Interviewer: The starting design is an antibody Fv, and its target is a winged helix-turn-helix DNA-binding protein from Streptosporangiaceae.

Target: MTSDGDHPGRHSWTFLSNHAHVLACLDRDPDATMREVAAQVGITLRGVQAIVADLAREGYVHVERQGRRNHYTVLRDRPLRHPLERHASVGGLLGALRPEQAAHRADVG

Starting design: VH: QVQLQQSGAELVKPGASVKISCKASGYTFTSYYMNWVKQRPGKGLEWIGQINPYVGLTNYNGKFKGKATLTADKSSSTAYMQFSSLTSEDSAVYFCARAFENLFQGFEYWGQGTTLTVSS VL: DIQMTQTTSSLSASLGDRVSISCRASQDIDDNLNWYQQKPDGTVKLLIHYADTLESGVPSRFSGSGFGTDYSLTITNLEQEDIATYFCQQTYVLPYTFGAGTKLEIK

The two are predicted to dock like this:
């Protein structure tokens, strides 16, 4: 959760952690630079790198070289971490967040 | 405290295979990537690749793809590097090294090195 | 691959001196630059990660600086134990790559 979302009269919060935000960014753009991800999530470069290291350590992201950049593959079949969420997969979560799902009704309708 | 203990020196003939081990202790083996580094006299250090012991996924330097195979045994906290079709160019000291945290980080702990000599 | 260049292959200095070792990356590496010390017996030790963050247990006479493509390791008040070869390494993109090393000798 970023500290820059404060609004008059209330505290800023989001439903998802920055780990989920980074996953969503990488799922949409596997070739994103860490600086680009940091700008999208609204946190520091070091913060994104720490999150990506966490995700890779736990097997949620795989890093490999592709061309001149790192390529980040999100492992969508992995279950979410929290016991309350463990029945759901990363792919299920990210599918719910996909802008195409929100736009899907307009496109296919 | 944290220790990476590598298997002993190897003297082998061209065309042979060899498997070098790196036994980890003093930390949770599956929480850190294990990296492998080659050092030939006068050639400096070359990163060979890494393995995530938790899920078994690997990354290789393209120069070593097809030459080296990285594996890990969670139950013994041991990482392995196997070479096939050895040539004299493979004679070097090989290190295992654990990253500080994981990606984007330097290698905080190093094994003692394993000398491989490929000689006819 | 990102090339890491250490233009000085060897360096001689006196006890108590201050020296700097340069490292240049072939592209911007966003401070993902590490420094290592390899003693004559072959043991390797991480000194600095993320360009300027001193590793625990490393004497404060070691420091790192730089940004973008240009980085330096500075050693002040040189001691006999500082005889070693010093390598830089980038960990920004795969494959990770090292500089060729700078051998430090004390005269």
């Amino acid at each position: 959760m970023t500290s820059d979302g404060d609004h008059p009269g209330r505290h800023s919060w989001t439903f998802l952690s920055n780990h989920a935000h980074v996953l969503a960014c990488l799922d949409r753009d596997p070739d994103a630079t860490m600086r680009e991800v940091a700008a999208q999530v609204g946190i520091t470069l070091r913060g994104v790198q720490a999150i990506v290291a966490d995700l890779a350590r736990e097997g949620y992201v795989h890093v490999e070289r592709q061309g001149r950049r790192n390529h980040y593959t999100v492992l969508r079949d992995r279950p979410l971490r929290h016991p309350l969420e463990r029945h759901a997969s990363v792919g299920g979560l990210l599918g719910a967040l996909r802008p195409e799902q929100a736009a899907h009704r307009a496109d296919v309708g | 405290q944290v220790q990476l203990q590598q298997s002993g020196a190897e003297l082998v003939k061209p065309g042979a295979s060899v498997k070098i081990s790196c036994k980890a202790s003093g930390y949770t083996f599956t929480s850190y990537y294990m990296n492998w580094v080659k050092q030939r006299p006068g050639k400096g250090l070359e990163w060979i690749g890494q393995i995530n012991p938790y899920v078994g996924l690997t990354n290789y330097n393209g120069k070593f793809k097809g030459k080296a195979t990285l594996t890990a045994d969670k139950s013994s906290s041991t990482a392995y590097m196997q070479f096939s079709s050895l040539t004299s160019e493979d004679s070097a000291v090989y290190f295992c090294a654990r990253a500080f945290e994981n990606l984007f980080q330097g290698f905080e702990y190093w094994g003692q090195g394993t000398t491989l000599t490929v000689s006819s | 691959d990102i090339q890491m260049t250490q233009t000085t292959s060897s360096l001689s200095a006196s006890l108590g001196d201050r020296v700097s070792i340069s490292c240049r990356a072939s592209q911007d590496i966003d401070d993902n630059l590490n420094w290592y010390q390899q003693k004559p017996d072959g043991t390797v030790k991480l000194l600095i990660h993320y360009a300027d963050t001193l590793e625990s247990g490393v004497p404060s006479r070691f420091s790192g600086s730089g940004f973008g493509t240009d980085y330096s390791l500075t050693i002040t008040n040189l001691e006999q134990e500082d005889i070693a070869t010093y390598f830089c390494q980038q960990t920004y993109v795969l494959p990770y790559t090292f500089g060729a090393g700078t051998k430090l000798e004390i005269k």

With each chain numbered sequentially, how does the antibody sit?

Designer: Every structure and outcome here is computed, and nothing is measured. VH meets the target's helix around A56 and its strand at H62 and V63. VL touches helix residues R35, R46 and Q49, and its third binding loop lies along V63, E64, R65 and N70.

Interviewer: The first trial pairs N to T at VH position 102 with Y to E at VL position 92. What happens?

Designer: The predicted effect is negative. N102 rests against target R57, and Y92's backbone hydrogen-bonds to N70. The variant has no reliable pose, and either mutation could be responsible.

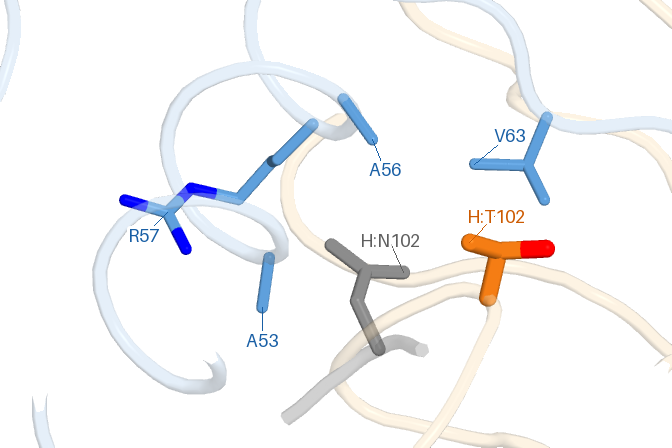
VH N to T at position 102 near target A56 and R57, with the old side chain gray, the new orange and the target blue. The close-ups each come from a single predicted structure, whose polar contacts are dashed; the text goes by what most predictions agree on, which may be fewer bonds.

Interviewer: And Y to L at VH position 33, with Y to D at VL position 92?

Designer: Also negative in the prediction. Y33 ordinarily leans on target A56, but with both tyrosines replaced, no dependable complex emerges.

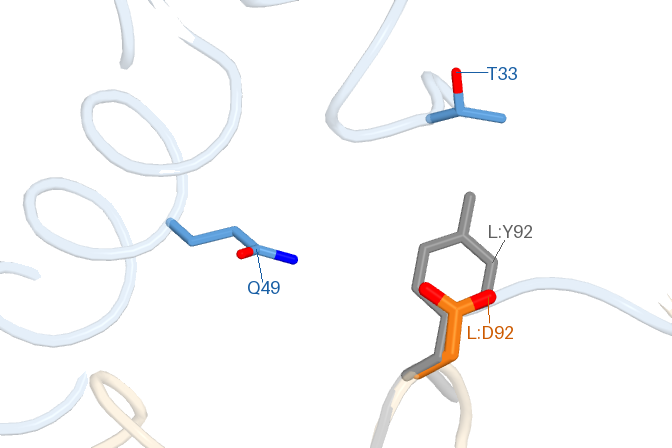
VL Y to D at position 92, with target T33 and Q49.

Interviewer: What about F to Y at VH position 100, plus V to L at VL position 93?

Designer: The predicted effect is positive, making this the incumbent. V93 touches only target N70, while leucine also reaches R65 and R69, although VL P95 loses R65. Neither residue at VH 100 holds a steady contact. Leucine's reach is a plausible explanation, but the pair isn't separated.

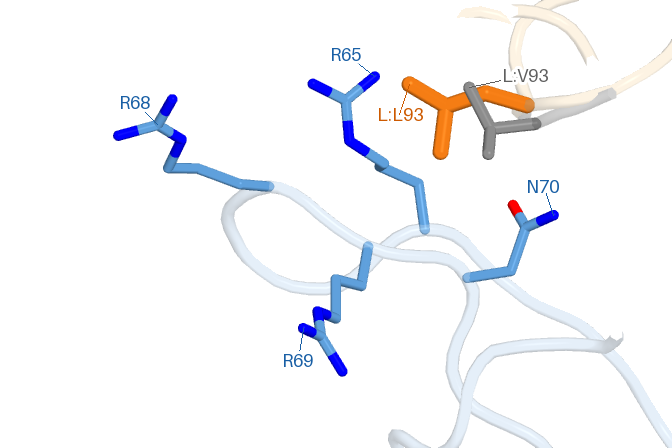
VL V to L at position 93, with target R65, R69 and N70.

Interviewer: Next, N to R at VH position 52?

Designer: The predicted effect is strongly negative. N52 hydrogen-bonds to the backbone of target A56, and arginine leaves the pose uncertain. It is probably too long for that close contact.

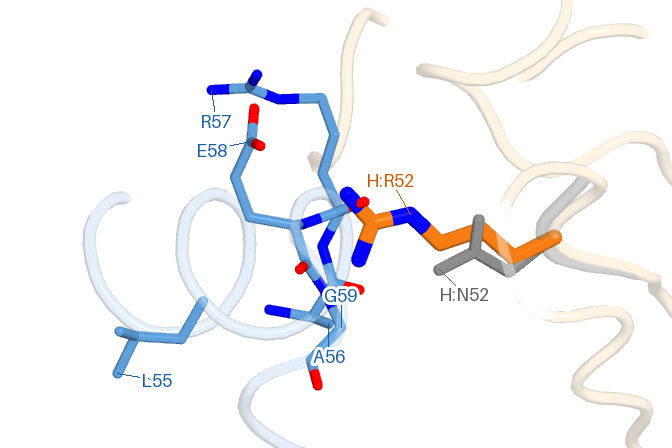
VH N to R at position 52, with target A56, R57 and E58.

Interviewer: How does L to R at VL position 94 fare?

Designer: It has a large negative predicted effect. L94 lies against target V63 and E64, its backbone bonding to R65 and N70. Arginine gives no credible pose, perhaps because it brings charge to a partly nonpolar patch beside R65.

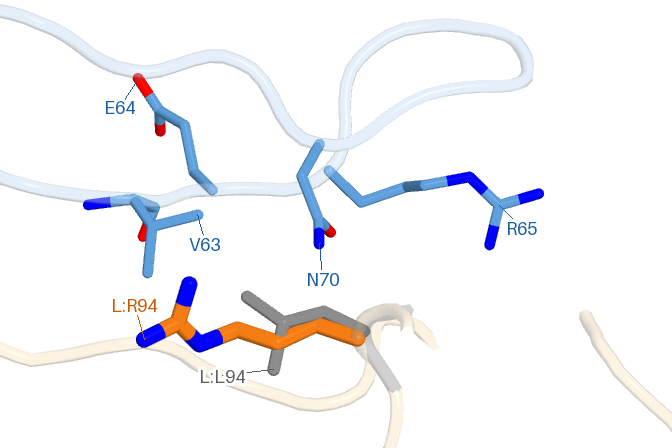
VL L to R at position 94, with target V63, E64, R65 and N70.

Interviewer: And Y to S at VH position 33, alone?

Designer: Sharply negative, by prediction, with no settled pose. Serine presumably cannot cover target A56 as the ring does.

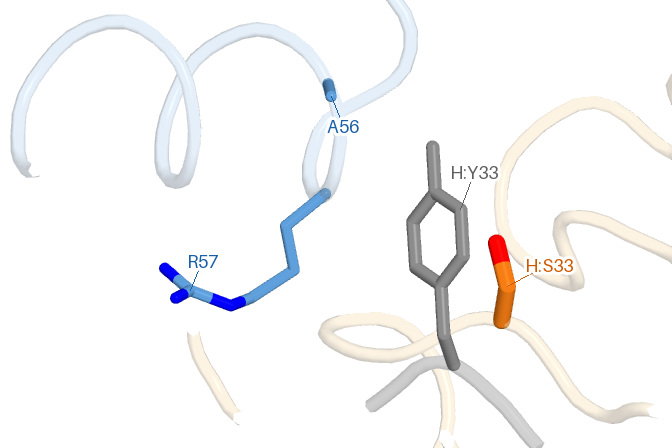
VH Y to S at position 33, with target A56 and R57.

Interviewer: What does Y to K at VH position 54 do?

Designer: Its predicted effect is positive, and it joins the incumbent. Tyrosine rests on target E58 and R78. Lysine gives up R78 but keeps E58 and forms a salt bridge with it, which likely explains the gain. An unfavorable approach between VH E101 and target D54 also disappears.

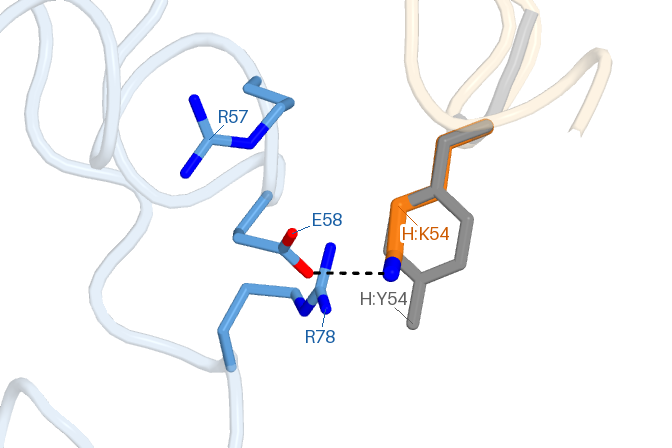
VH Y to K at position 54, with target E58 and R78.

Interviewer: Then Y to G at VL position 50?

Designer: The prediction shows a negative effect. The ring lies against target R46, which glycine hardly reaches, so that packing appears useful.

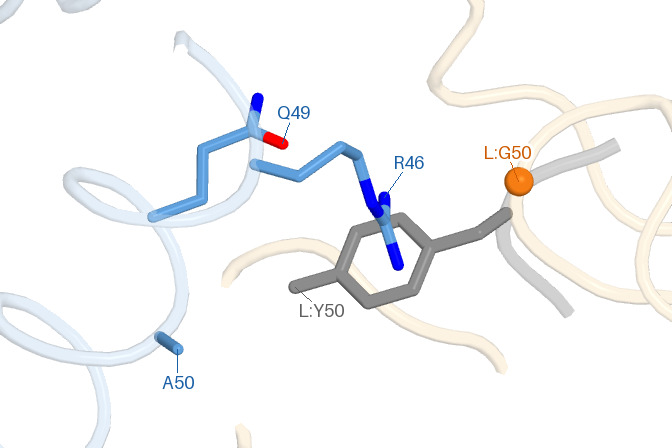
VL Y to G at position 50, with target R46 and Q49.

Interviewer: Suppose VH takes K to R at position 54 and L to E at position 103?

Designer: The predicted effect is negative. Arginine keeps the E58 salt bridge and adds a hydrogen bond to target R57's backbone. Glutamate, however, loses leucine's hold on A56 and V63. Elsewhere, VL Y50 gains a bond to Q49, while VH F104 loses Y72 and VL D30 loses L45. I suspect the charge at a nonpolar site, though it isn't isolated.

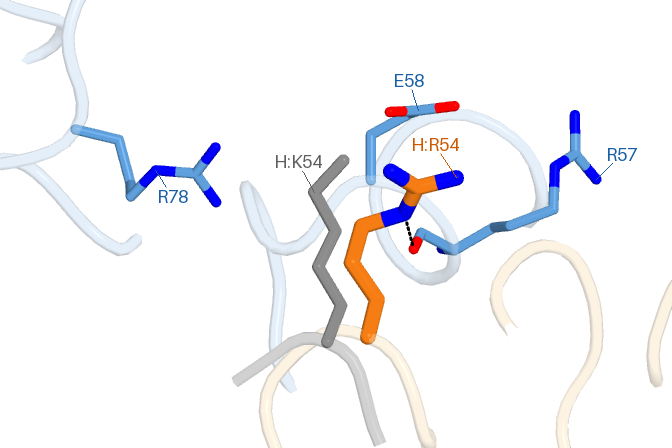
VH K to R at position 54, with target R57 and E58.

Interviewer: What of E to D at VH position 101, with Y to W at VL position 50?

Designer: Together their predicted effect is strongly negative. E101 only grazes target A53, and Y50 supports R46. The variant can't be placed reliably, so the cause stays open.

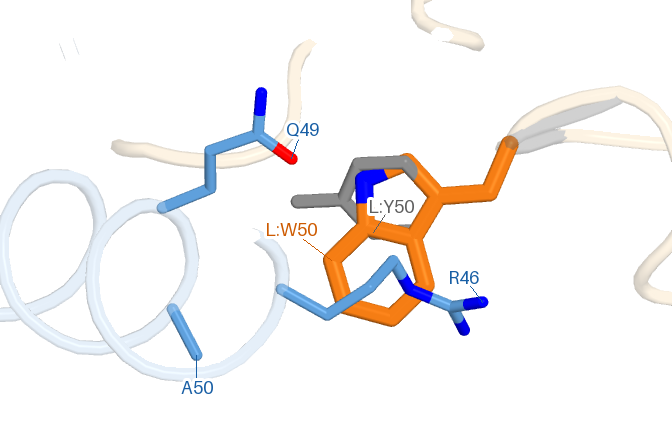
VL Y to W at position 50, with target R46 and Q49.

Interviewer: And L to Y at VL position 94?

Designer: The predicted effect is positive, so the incumbent takes it. Tyrosine keeps leucine's packing on target V63 and E64 and its backbone bonds. VH N59 gains E64, while VH F104 loses V52. The larger, uncharged ring may fill the site better, but the contacts don't settle it.

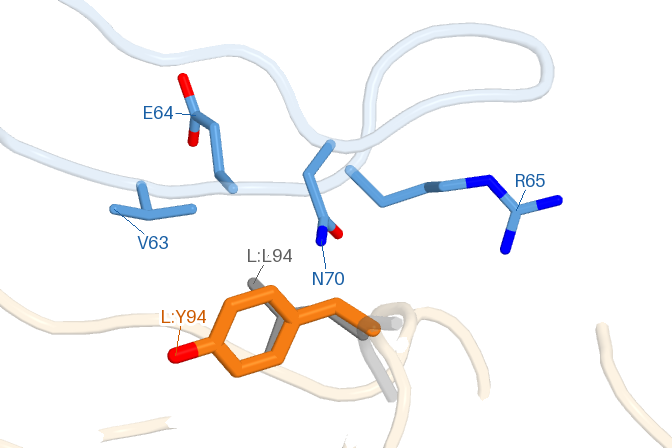
VL L to Y at position 94, with target V63, E64, R65 and N70.

Interviewer: How about D to S at position 30 and Y to H at position 50, both in VL?

Designer: That has a large negative predicted effect. Serine reduces D30's salt bridge with target R35 to a hydrogen bond and loses L45 and R46. Histidine still touches R46 and adds a hydrogen bond, and VL D28 picks up a salt bridge to R35. Those gains apparently don't compensate, though neither mutation can be blamed alone.

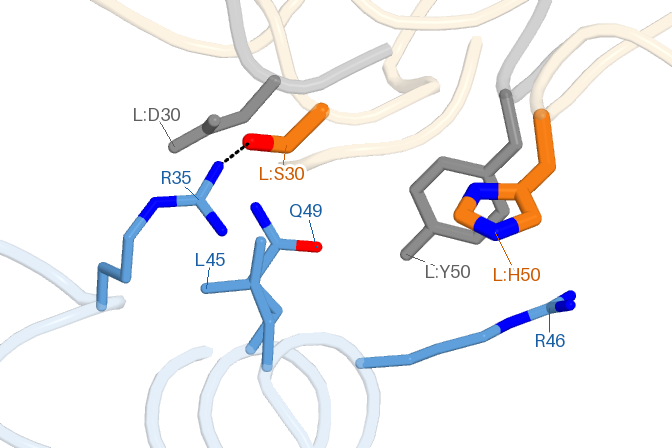
VL D to S at position 30 and Y to H at position 50, with target R35, L45 and R46.

Interviewer: What follows from L to I at VL position 93?

Designer: A strongly negative predicted effect. Isoleucine keeps target R69 and N70 but misses R65, and VH L103 loses V63, despite new contacts from VH E101 and F104. Like valine, isoleucine branches near the backbone, which may limit its reach.

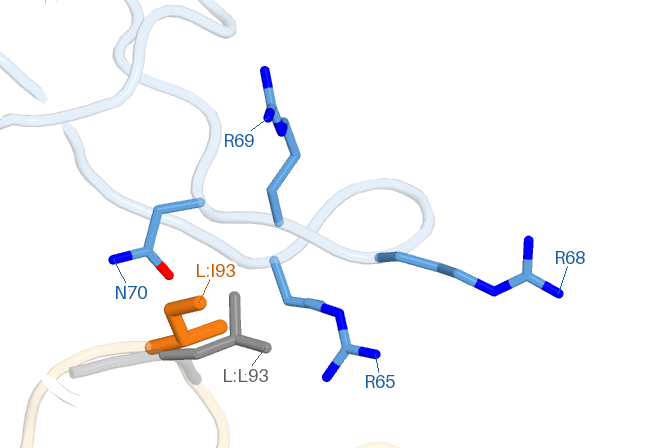
VL L to I at position 93, with target R65, R69 and N70.

Interviewer: And L to A at that position?

Designer: Again the predicted effect is strongly negative. Alanine misses target R65 and only brushes R69 and N70, and VH L103 again loses V63. VL Y94 and P95 take up R65, but seemingly cannot replace leucine's packing.

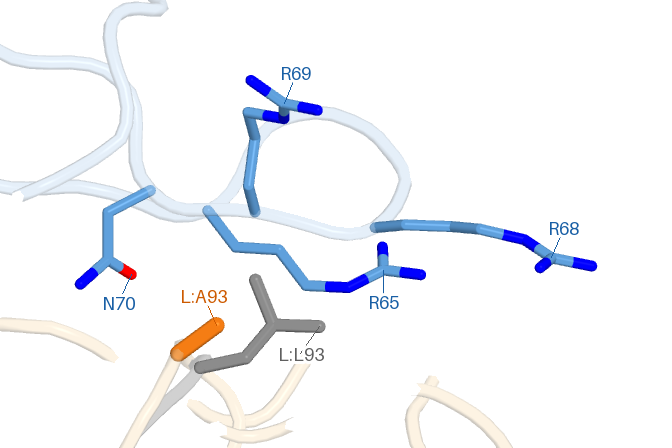
VL L to A at position 93, with target R65, R69 and N70.

Interviewer: Now Y to I at VH position 33, with Y to H at VL position 50?

Designer: The predicted effect is large and negative. The tyrosines that meet target A56 and R46 are both gone, and no trustworthy pose remains.

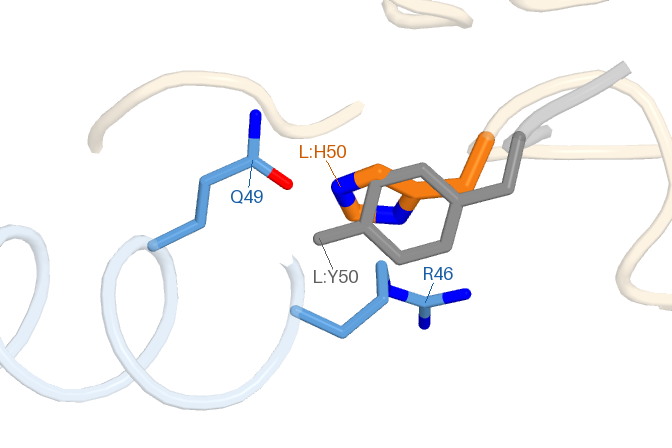
VL Y to H at position 50, with target R46 and Q49.

Interviewer: What about E to W at VH position 101, with Y to H at VL position 50?

Designer: Sharply negative in the prediction, with the pose unresolved. E101 just skims target A53 and R57. Tryptophan might crowd them, but the tyrosine on R46 changes too.

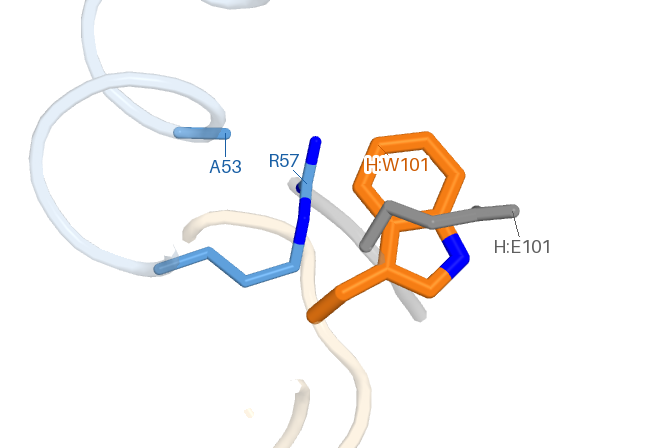
VH E to W at position 101, with target A53 and R57.

Interviewer: And E to W at VH position 101, with D to S at VL position 30?

Designer: The predicted effect is strongly negative. The aspartate that pairs with target R35 is removed, and no firm pose appears. Both mutations occur in earlier unfavorable pairs, so either could matter.

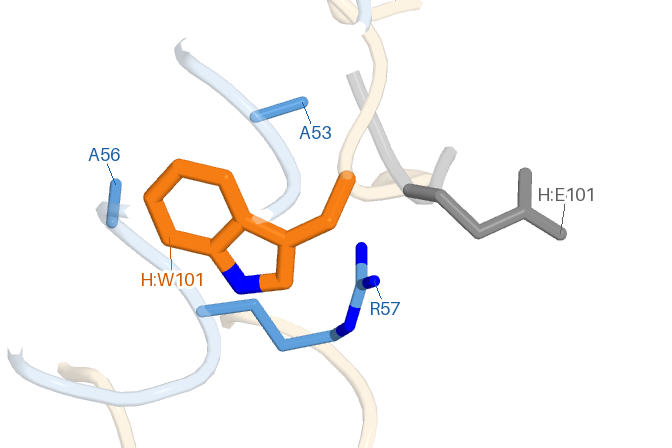
VH E to W at position 101, with target A53, A56 and R57.

Interviewer: Take E to W at VH position 101, with Y to N at VL position 92?

Designer: A large negative effect is predicted, without a reliable pose. Y92 bonds to target N70 through its backbone, which asparagine could also do, so the contacts don't explain this. Tryptophan recurs in unfavorable pairs but never appears alone.

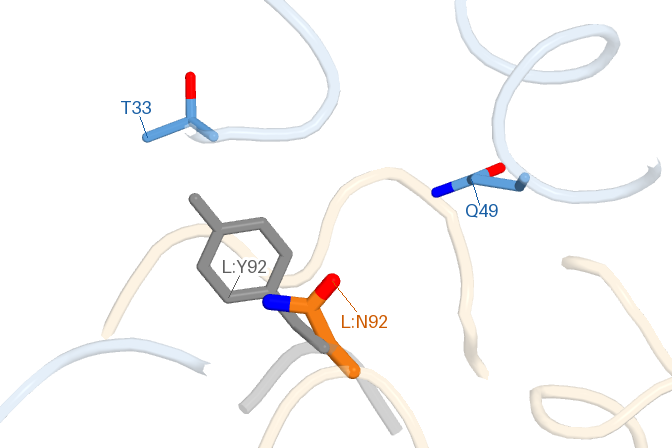
VL Y to N at position 92, with target T33 and Q49.

Interviewer: Which design comes out best overall?

Designer: The incumbent carrying VH K54 and Y100 and VL L93 and Y94. It is predicted to be far better than the start, with moderate confidence in its interface.

Final design: VH: QVQLQQSGAELVKPGASVKISCKASGYTFTSYYMNWVKQRPGKGLEWIGQINPKVGLTNYNGKFKGKATLTADKSSSTAYMQFSSLTSEDSAVYFCARAYENLFQGFEYWGQGTTLTVSS VL: DIQMTQTTSSLSASLGDRVSISCRASQDIDDNLNWYQQKPDGTVKLLIHYADTLESGVPSRFSGSGFGTDYSLTITNLEQEDIATYFCQQTYLYPYTFGAGTKLEIK

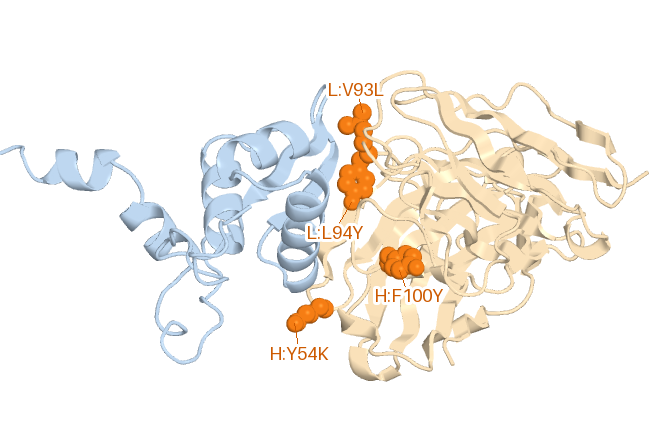
The final complex, with the target pale blue, the binder pale orange and side chains that differ from the start as orange spheres.

Interviewer: So what does this target want from a binder?

Designer: The predictions favor uncharged packing along its strands: leucine at VL 93 spanning R65, R69 and N70, and tyrosine at VL 94 over V63 and E64, with backbone bonds alongside. On the helices, they favor lysine at VH 54 opposite E58, tyrosine at VH 33 on A56, asparagine at VH 52 bonding to the backbone, and tyrosine at VL 50 against R46.

They disfavor arginine at VH 52 or VL 94, serine at VH 33, glycine at VL 50, and isoleucine or alanine at VL 93. More tentatively, since the evidence comes from paired mutations, they favor keeping VL D30 opposite R35, VH L103 on V63 and VL Y92, and avoiding tryptophan at VH 101.